Student: What are the two sequences?

Tutor: The target is a transposase IS66 zinc-finger binding domain-containing protein from an unclassified Pseudovibrio, possibly just one domain of it: MENRPVTLADLKELDAPVRAHCNNCQNADYVSTEGMPEDTIVIYIARKLRCSRCGSKDVTSRPCYQHMVPQHPQETSQR

The starting binder is a nanobody: DVQLQASGGGSVQAGGSLRLSCVASQNLDLFGLMGWYRQVPGSQRERVALIVDDFTKYAGSVEGRFTISRDNAKNSIYLQMNNLKPEDSAVYYCRADRSDSYWGQGTQVTVSS

Structure prediction before any mutation:
Amino acid sequence: MENRPVTLADLKELDAPVRAHCNNCQNADYVSTEGMPEDTIVIYIARKLRCSRCGSKDVTSRPCYQHMVPQHPQETSQR
Amino acid sequence: DVQLQASGGGSVQAGGSLRLSCVASQNLDLFGLMGWYRQVPGSQRERVALIVDDFTKYAGSVEGRFTISRDNAKNSIYLQMNNLKPEDSAVYYCRADRSDSYWGQGTQVTVSS
Repeated sequence: MENRPVTLADLKELDAPVRAHCNNCQNADYVSTEGMPEDTIVIYIARKLRCSRCGSKDVTSRPCYQHMVPQHPQETSQR
Repeated sequence: DVQLQASGGGSVQAGGSLRLSCVASQNLDLFGLMGWYRQVPGSQRERVALIVDDFTKYAGSVEGRFTISRDNAKNSIYLQMNNLKPEDSAVYYCRADRSDSYWGQGTQVTVSS
């Protein structure tokens, strides 16, 4: 299996959202991916974003795997 | 770059056990998600088990029989597979994600009836 960037299809399979972070003002928020192709590379979504707080183009986007973790992780379905 | 090395596969009789290991070339704390997948020729790769920090999630077909765990000191994740069945036969791949998904080379598990 070859290594490759994480795509929206990969996140849909995991039910994980995309989170953007502004490197200028540290604002962060979830990104709506509605209407984006499933082969969209998650880290490239930021290229089309601006920070909603400060307007900076210096934004990163990444998978948010922590969204999968319940508020109290030791009481999850794996007990 | 990140490299993953999977091992521990082999042939066992139904009802037997195997423990798979996956050693990462970097600290496990760098990865937001790690897990095990499996694939039979002609089928899509299927998710077997995932781990995010201490949270674990399993495919329904393996729940109660398989356990994923991690050992940060050894840069390793494991899959303990108990009560193996012929339908568990596959190549097993470990996965670790940062911006990219990184995959091990696979280890064959063969379960005879």

Student: Where does it sit?

Tutor: Its CDR3 and nearby framework lie along the target's N-terminal stretch, Met1 to Val6. CDR1 and CDR2 meet the target's segment from Tyr65 to Pro70, and framework Arg47 forms a salt bridge with target Glu13. Numbering runs sequentially along each chain, without an antibody scheme. All structures and binding effects here are computed by a model, not measured. Each step is compared with the reference, the best design so far.

Student: What happens with L33W and S101E?

Tutor: Predicted binding is reduced. In the starting design, CDR1's Leu33 rests against target Tyr65 and Met68, while CDR3's Ser101 makes a backbone hydrogen bond with target Arg4. The variant cannot be placed reliably, so its contacts are unknown.

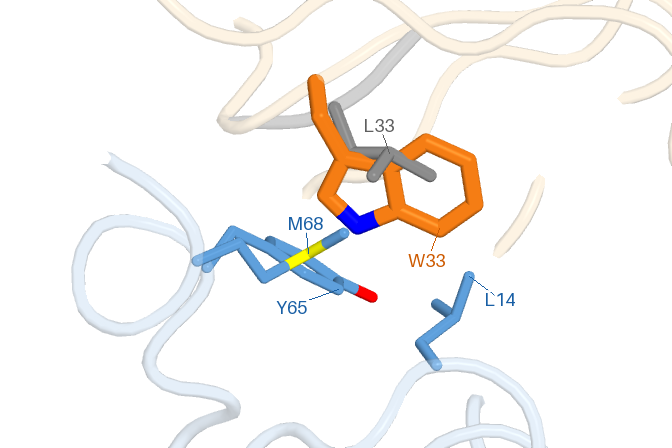
L33W near target Leu14, Tyr65 and Met68, laid onto the earlier pose, with the old side chain gray, the new one orange and target residues blue. The close-ups each come from a single predicted structure, whose polar contacts are dashed; only those that persist from model to model count as bonds in the text.

Student: And L33W with D97V?

Tutor: This comes out behind in the prediction, with an uncertain pose. Valine cannot make the side-chain hydrogen bond that CDR3's Asp97 offers target Tyr65. Tryptophan's bulk is a shared suspect in both steps, but it is never tested alone.

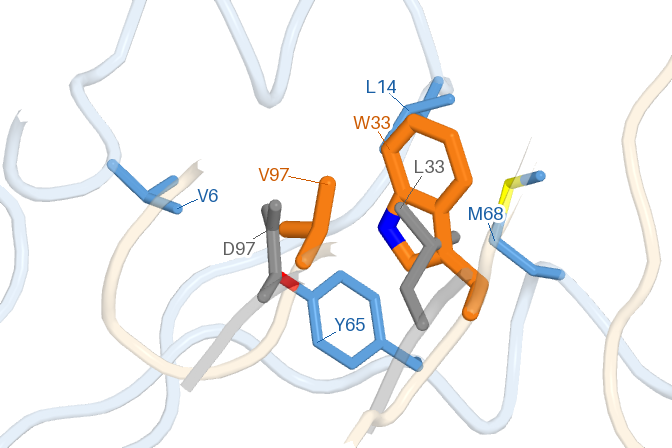
L33W and D97V with target Val6, Leu14, Tyr65 and Met68.

Student: What about L33P and T56S?

Tutor: Predicted binding is reduced, and no dependable pose emerges. Thr56 in CDR2 has no lasting target contact. Proline may reach target Tyr65 and Met68 less well than leucine, or distort CDR1.

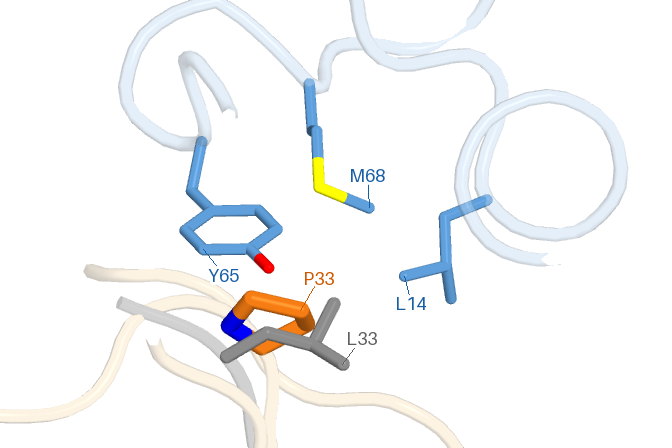
L33P beside target Leu14, Tyr65 and Met68.

Student: How do L33I and Y58D fare?

Tutor: They fall far behind in the prediction, without a settled pose. Isoleucine branches closer to the backbone than leucine and may fit differently. CDR2's Tyr58 makes no consistent target contact, though it could support the nanobody's own structure.

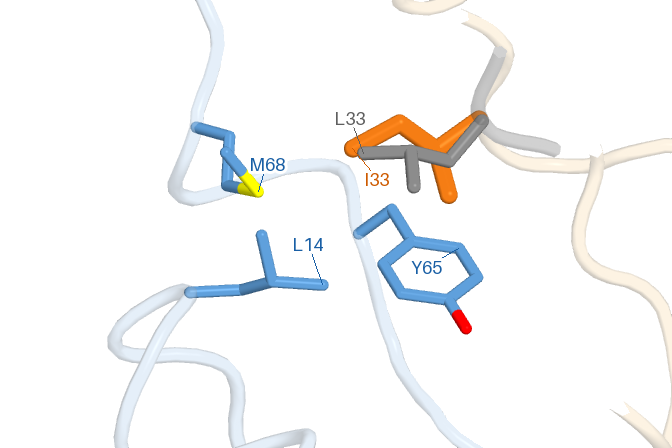
L33I facing target Leu14, Tyr65 and Met68.

Student: What do G32L and D100Y do?

Tutor: Predicted binding is essentially unchanged. In CDR1, Gly32 only grazes target Tyr65, whereas leucine lies against both Pro63 and Tyr65. In CDR3, Tyr100 meets target Arg4 and Pro5, as aspartate does. Added contact need not bring a gain, and the reference stays.

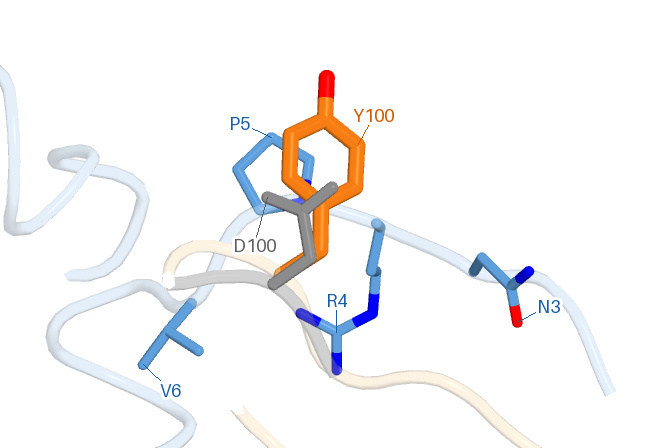
D100Y alongside target Asn3 to Val6.

Student: What about S99L with D100W?

Tutor: Predicted binding is improved, and this becomes the reference. CDR3's Leu99 keeps the backbone hydrogen bond to target Val6 and the contact with Ile43, and adds Arg62. Trp100 covers target Asn3 as well as Arg4 and Pro5. Binder Arg95 also gains a salt bridge with target Glu13. The larger side chains plausibly bury more surface, though neither can take sole credit.

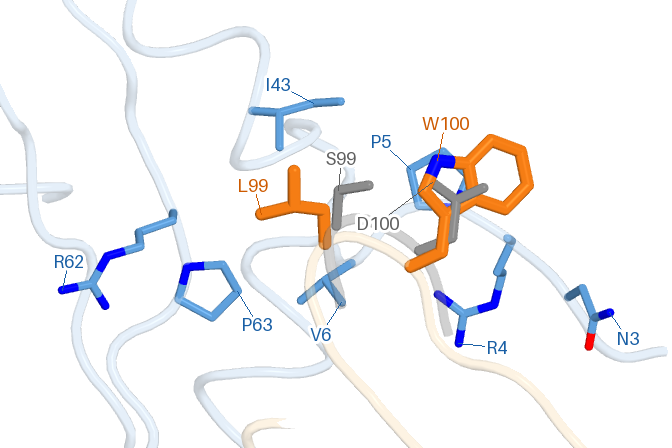
S99L and D100W among target Asn3 to Val6, Ile43, Arg62 and Pro63.

Student: And G32N with W100D?

Tutor: Predicted binding drops sharply, and the placement becomes unreliable. Restoring aspartate removes the broad ring lying over target Asn3 to Pro5. But the starting design accommodates Asp100, so the polar Asn32, near target Tyr65, may contribute too.

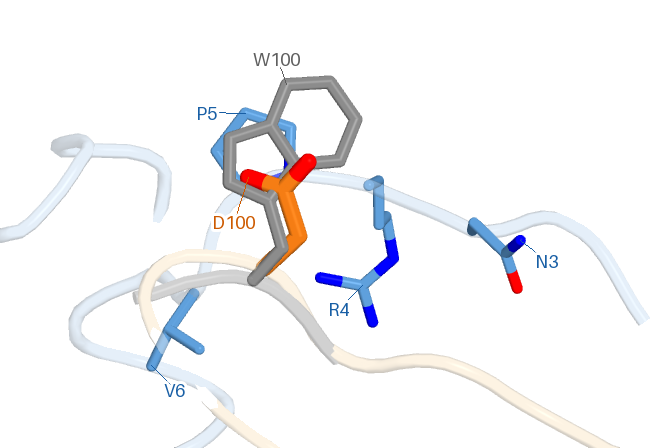
W100D next to target Asn3 to Val6.

Student: What does S101Y do alone?

Tutor: It comes out behind in the prediction. Tyrosine keeps the backbone bond to target Arg4 and adds packing against Arg4, Val6 and Asp10. However, binder Arg95 loses its salt bridge to Glu13, and Asp97 its hydrogen bond to Tyr65. The ring seems to disturb its neighbors.

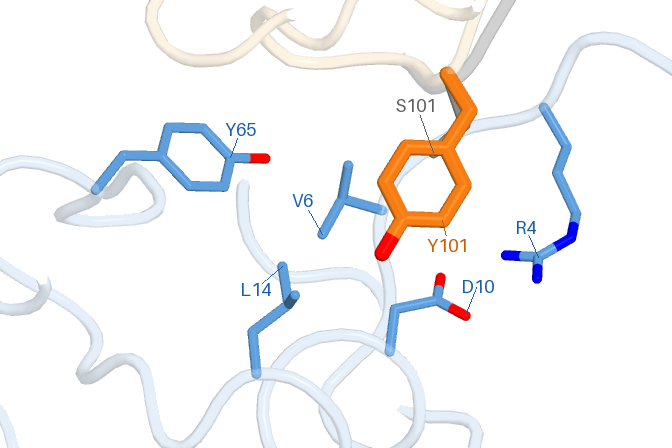
S101Y with target Arg4, Val6, Asp10, Leu14 and Tyr65.

Student: How about G32P and L33F?

Tutor: The pair comes out ahead in the prediction and is carried forward. Pro32 presses against target Tyr65, which glycine only brushes. Phe33 meets target Leu14, Tyr65 and Met68, just as leucine does in the outgoing reference. Proline may stiffen CDR1, and the flat ring may fill this hydrophobic patch better.

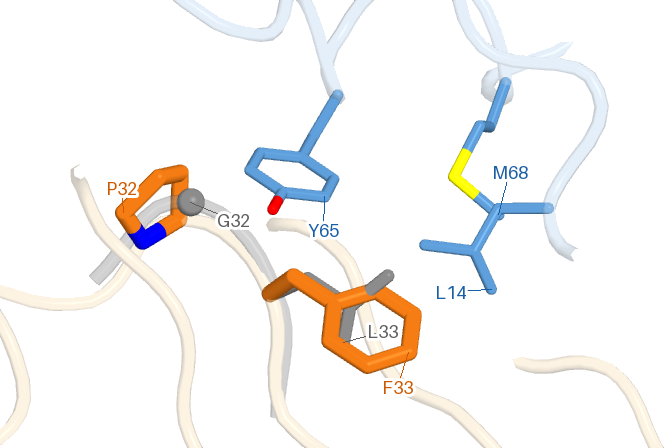
L33F and G32P against target Leu14, Tyr65 and Met68.

Student: What happens with F55R?

Tutor: Predicted binding is greatly reduced, with no trustworthy pose. CDR2's Phe55 sits against target Val69 and Pro70. A flexible, charged arginine is probably a poor partner for those nonpolar residues.

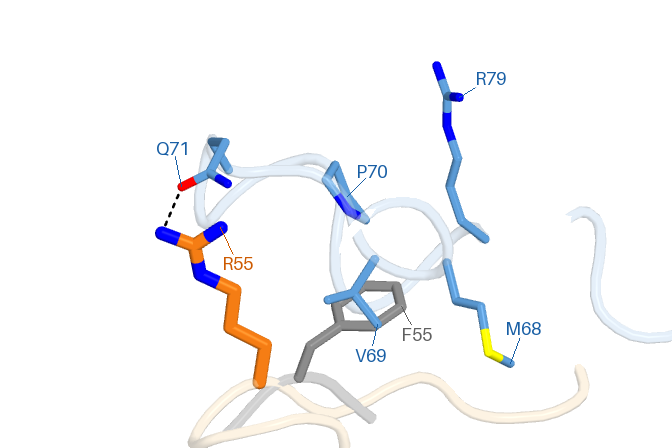
F55R near target Met68, Val69, Pro70, Gln71 and Arg79.

Student: And F33L with V52M?

Tutor: Predicted binding is reduced. Leu33 retains target Leu14 and Tyr65 but loses Met68. CDR2's Val52 nestles against target Tyr65 and Val69, whereas methionine only skims Tyr65 and His67. Binder Phe55 also leaves Val69 and Pro70. New contacts with target Glu13 and Leu14 apparently do not compensate.

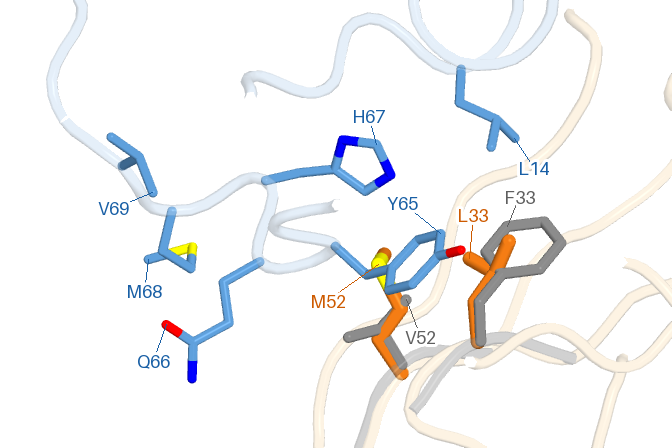
F33L and V52M with target Leu14 and Tyr65 to Val69.

Student: What about R98F and S101A?

Tutor: They come out behind in the prediction. In CDR3, residue 98 stays in marginal contact with target Val6, Pro63 and Tyr65, and Ala101 keeps the backbone bond to Arg4. The contacts do not explain the loss.

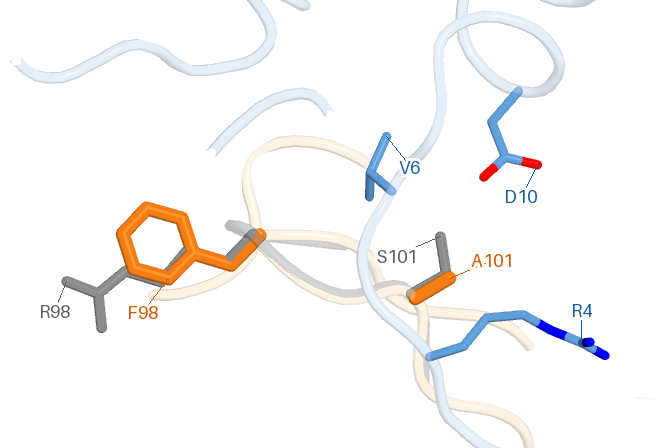
S101A and R98F, shown with target Arg4, Val6 and Asp10.

Student: How do V52I and D53S compare?

Tutor: Predicted binding is reduced. Ile52 adds target Met68 to valine's contacts, but Ser53 loses the hydrogen bond that CDR2's aspartate makes to target Gln66. That bond may be worth more than the extra packing.

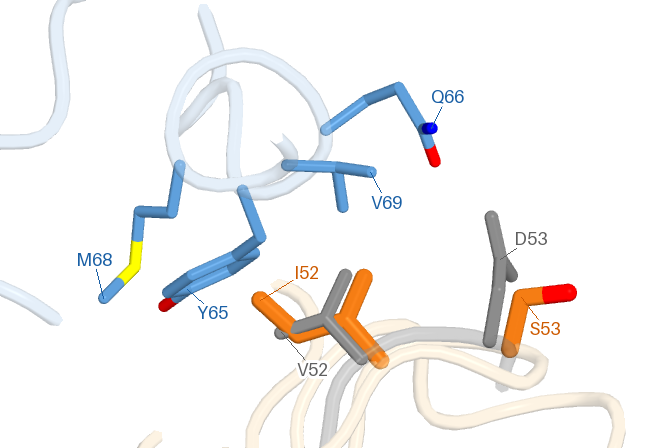
V52I and D53S beside target Tyr65, Gln66, Met68 and Val69.

Student: What do F33Y and K57Y give?

Tutor: A large fall in predicted binding, and no clear pose. Tyr33 would bring a hydroxyl to the patch of target Leu14, Tyr65 and Met68, where it may lack a partner. CDR2's Lys57 has no regular target contact in this reference, but its replacement could still matter.

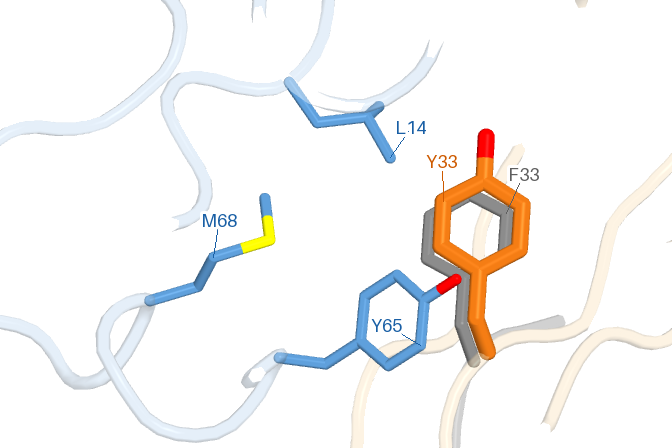
F33Y facing target Leu14, Tyr65 and Met68.

Student: What about D97G?

Tutor: Predicted binding is greatly improved, making this the reference. Glycine gives up aspartate's hydrogen bond and packing with target Tyr65, and the pose shifts. Binder Phe33 gains target Val6, Tyr37 gains Glu13, and Leu50 gains Leu14. Lost are Phe33's contact with Met68, Val52's with Val69, and Arg47's salt bridge with Glu13. Removing the side chain probably gives CDR3 room or flexibility to seat the binder better, so even a hydrogen-bonding residue can be worth losing.

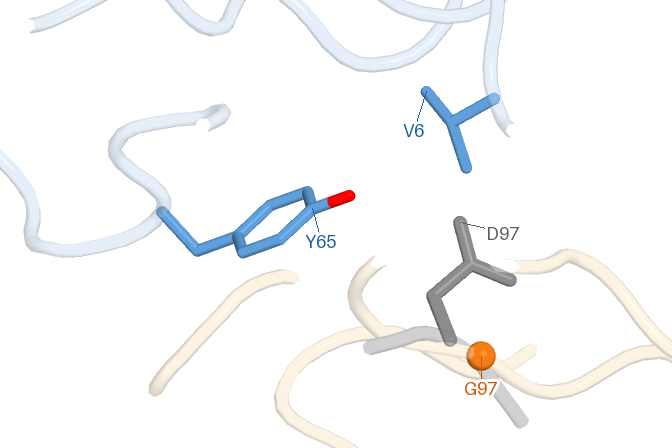
D97G near target Val6 and Tyr65.

Student: And R98G with Y102F?

Tutor: These come out behind in the prediction. Gly98 removes a positive charge near target Arg62 and keeps the backbone hydrogen bond to Tyr65, while CDR3's Phe102 still meets target Asn3. Elsewhere, the Arg47 salt bridge and Asp53 hydrogen bond return, but Phe33 loses target Val6 and Val52 loses Leu14. A second glycine may loosen the loop and partly undo the new fit.

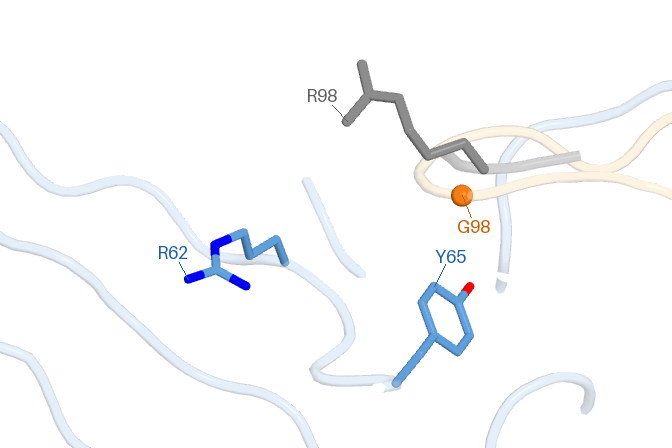
R98G with target Arg62 and Tyr65.

Student: What happens with F55L and Y102Q?

Tutor: Predicted binding is much reduced, and the binder adopts a different pose. Phe55 lies against target His67 in the reference, while leucine meets Tyr65, Met68 and Pro70. Gln102 loses tyrosine's contact with target Asn3. Either ring may help hold the orientation.

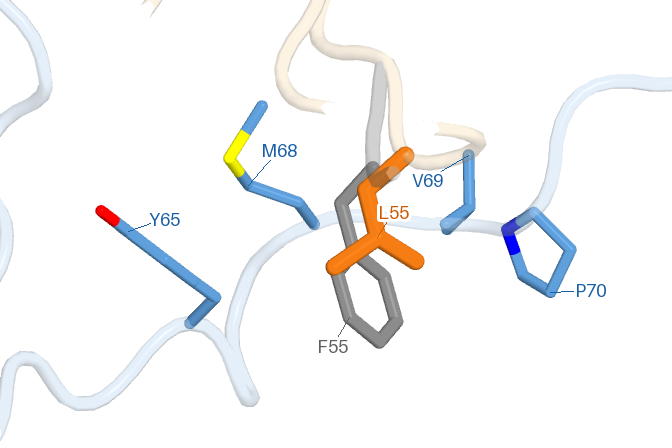
F55L near target Tyr65, Met68, Val69 and Pro70, with the old binder laid onto the new pose.

Student: What does S101Y do on this reference?

Tutor: It lands far behind in the prediction, this time without a credible pose. Serine's backbone bonds to target Arg4, and the shifted interface may leave even less room for a ring there.

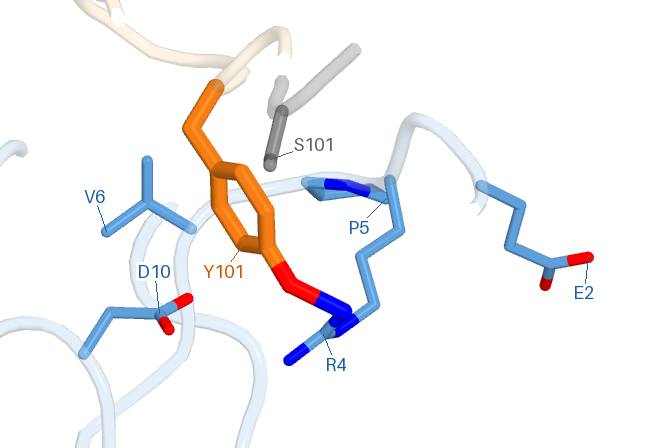
S101Y beside target Glu2, Arg4, Pro5, Val6 and Asp10.

Student: And W100E with S101D?

Tutor: Predicted binding is strongly reduced, and the pose is unresolved. The ring covering target Asn3 to Pro5 is gone. Although target Arg4 is positive, Asp10 is also nearby and may repel the added acids.

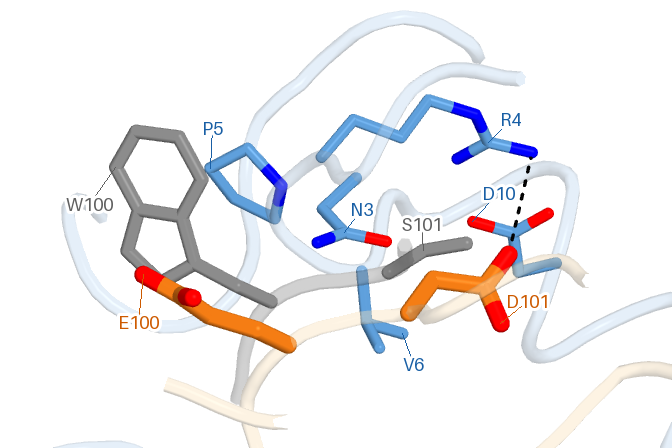
S101D and W100E with target Asn3 to Val6 and Asp10.

Student: Which design is best overall?

Tutor: The one carrying G32P, L33F, D97G, S99L and D100W. It has a confidently modelled interface and comes out far ahead of the start in the prediction: DVQLQASGGGSVQAGGSLRLSCVASQNLDLFPFMGWYRQVPGSQRERVALIVDDFTKYAGSVEGRFTISRDNAKNSIYLQMNNLKPEDSAVYYCRAGRLWSYWGQGTQVTVSS

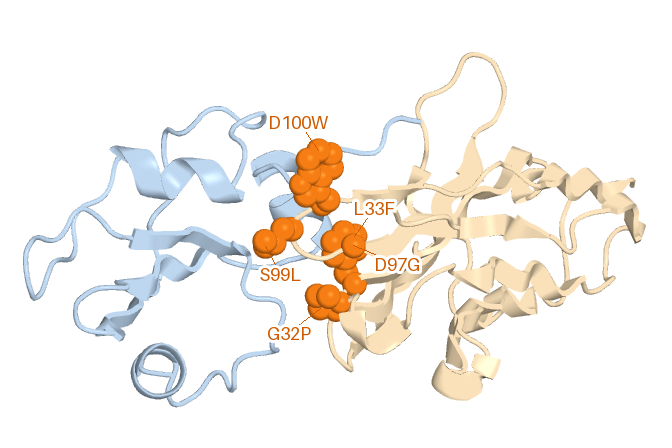
The final complex, with the target pale blue, the binder pale orange and side chains that differ from the start as orange spheres.

Student: So what does this target want from a binder?

Tutor: The predictions favor a CDR3 that pairs its backbone with target Arg4 and Val6, through binder positions 101 and 99. They favor leucine at 99 against target Ile43, Arg62 and Pro63, tryptophan at 100 over Asn3 to Pro5, small serine at 101, and glycine at 97. Binder Tyr102 and Trp103 cover the target's N-terminal end.

Around target Leu14 and Tyr65, they favor nonpolar packing from binder Pro32, Phe33, Leu50 and Val52, with Asp53 and Phe55 retained beside target Gln66 and His67. The target's acidic residues take complementary partners: binder Arg95 bridges to Asp10 and Glu13, Lys57 bridges to Asp15, and Tyr37 hydrogen-bonds to Glu13.

The clearest things to avoid are tyrosine at 101 and arginine at 55. From paired substitutions, and so less certainly, the predictions also disfavor tryptophan or tyrosine at 33, acids at 100 and 101, and replacing Arg98 or Tyr102.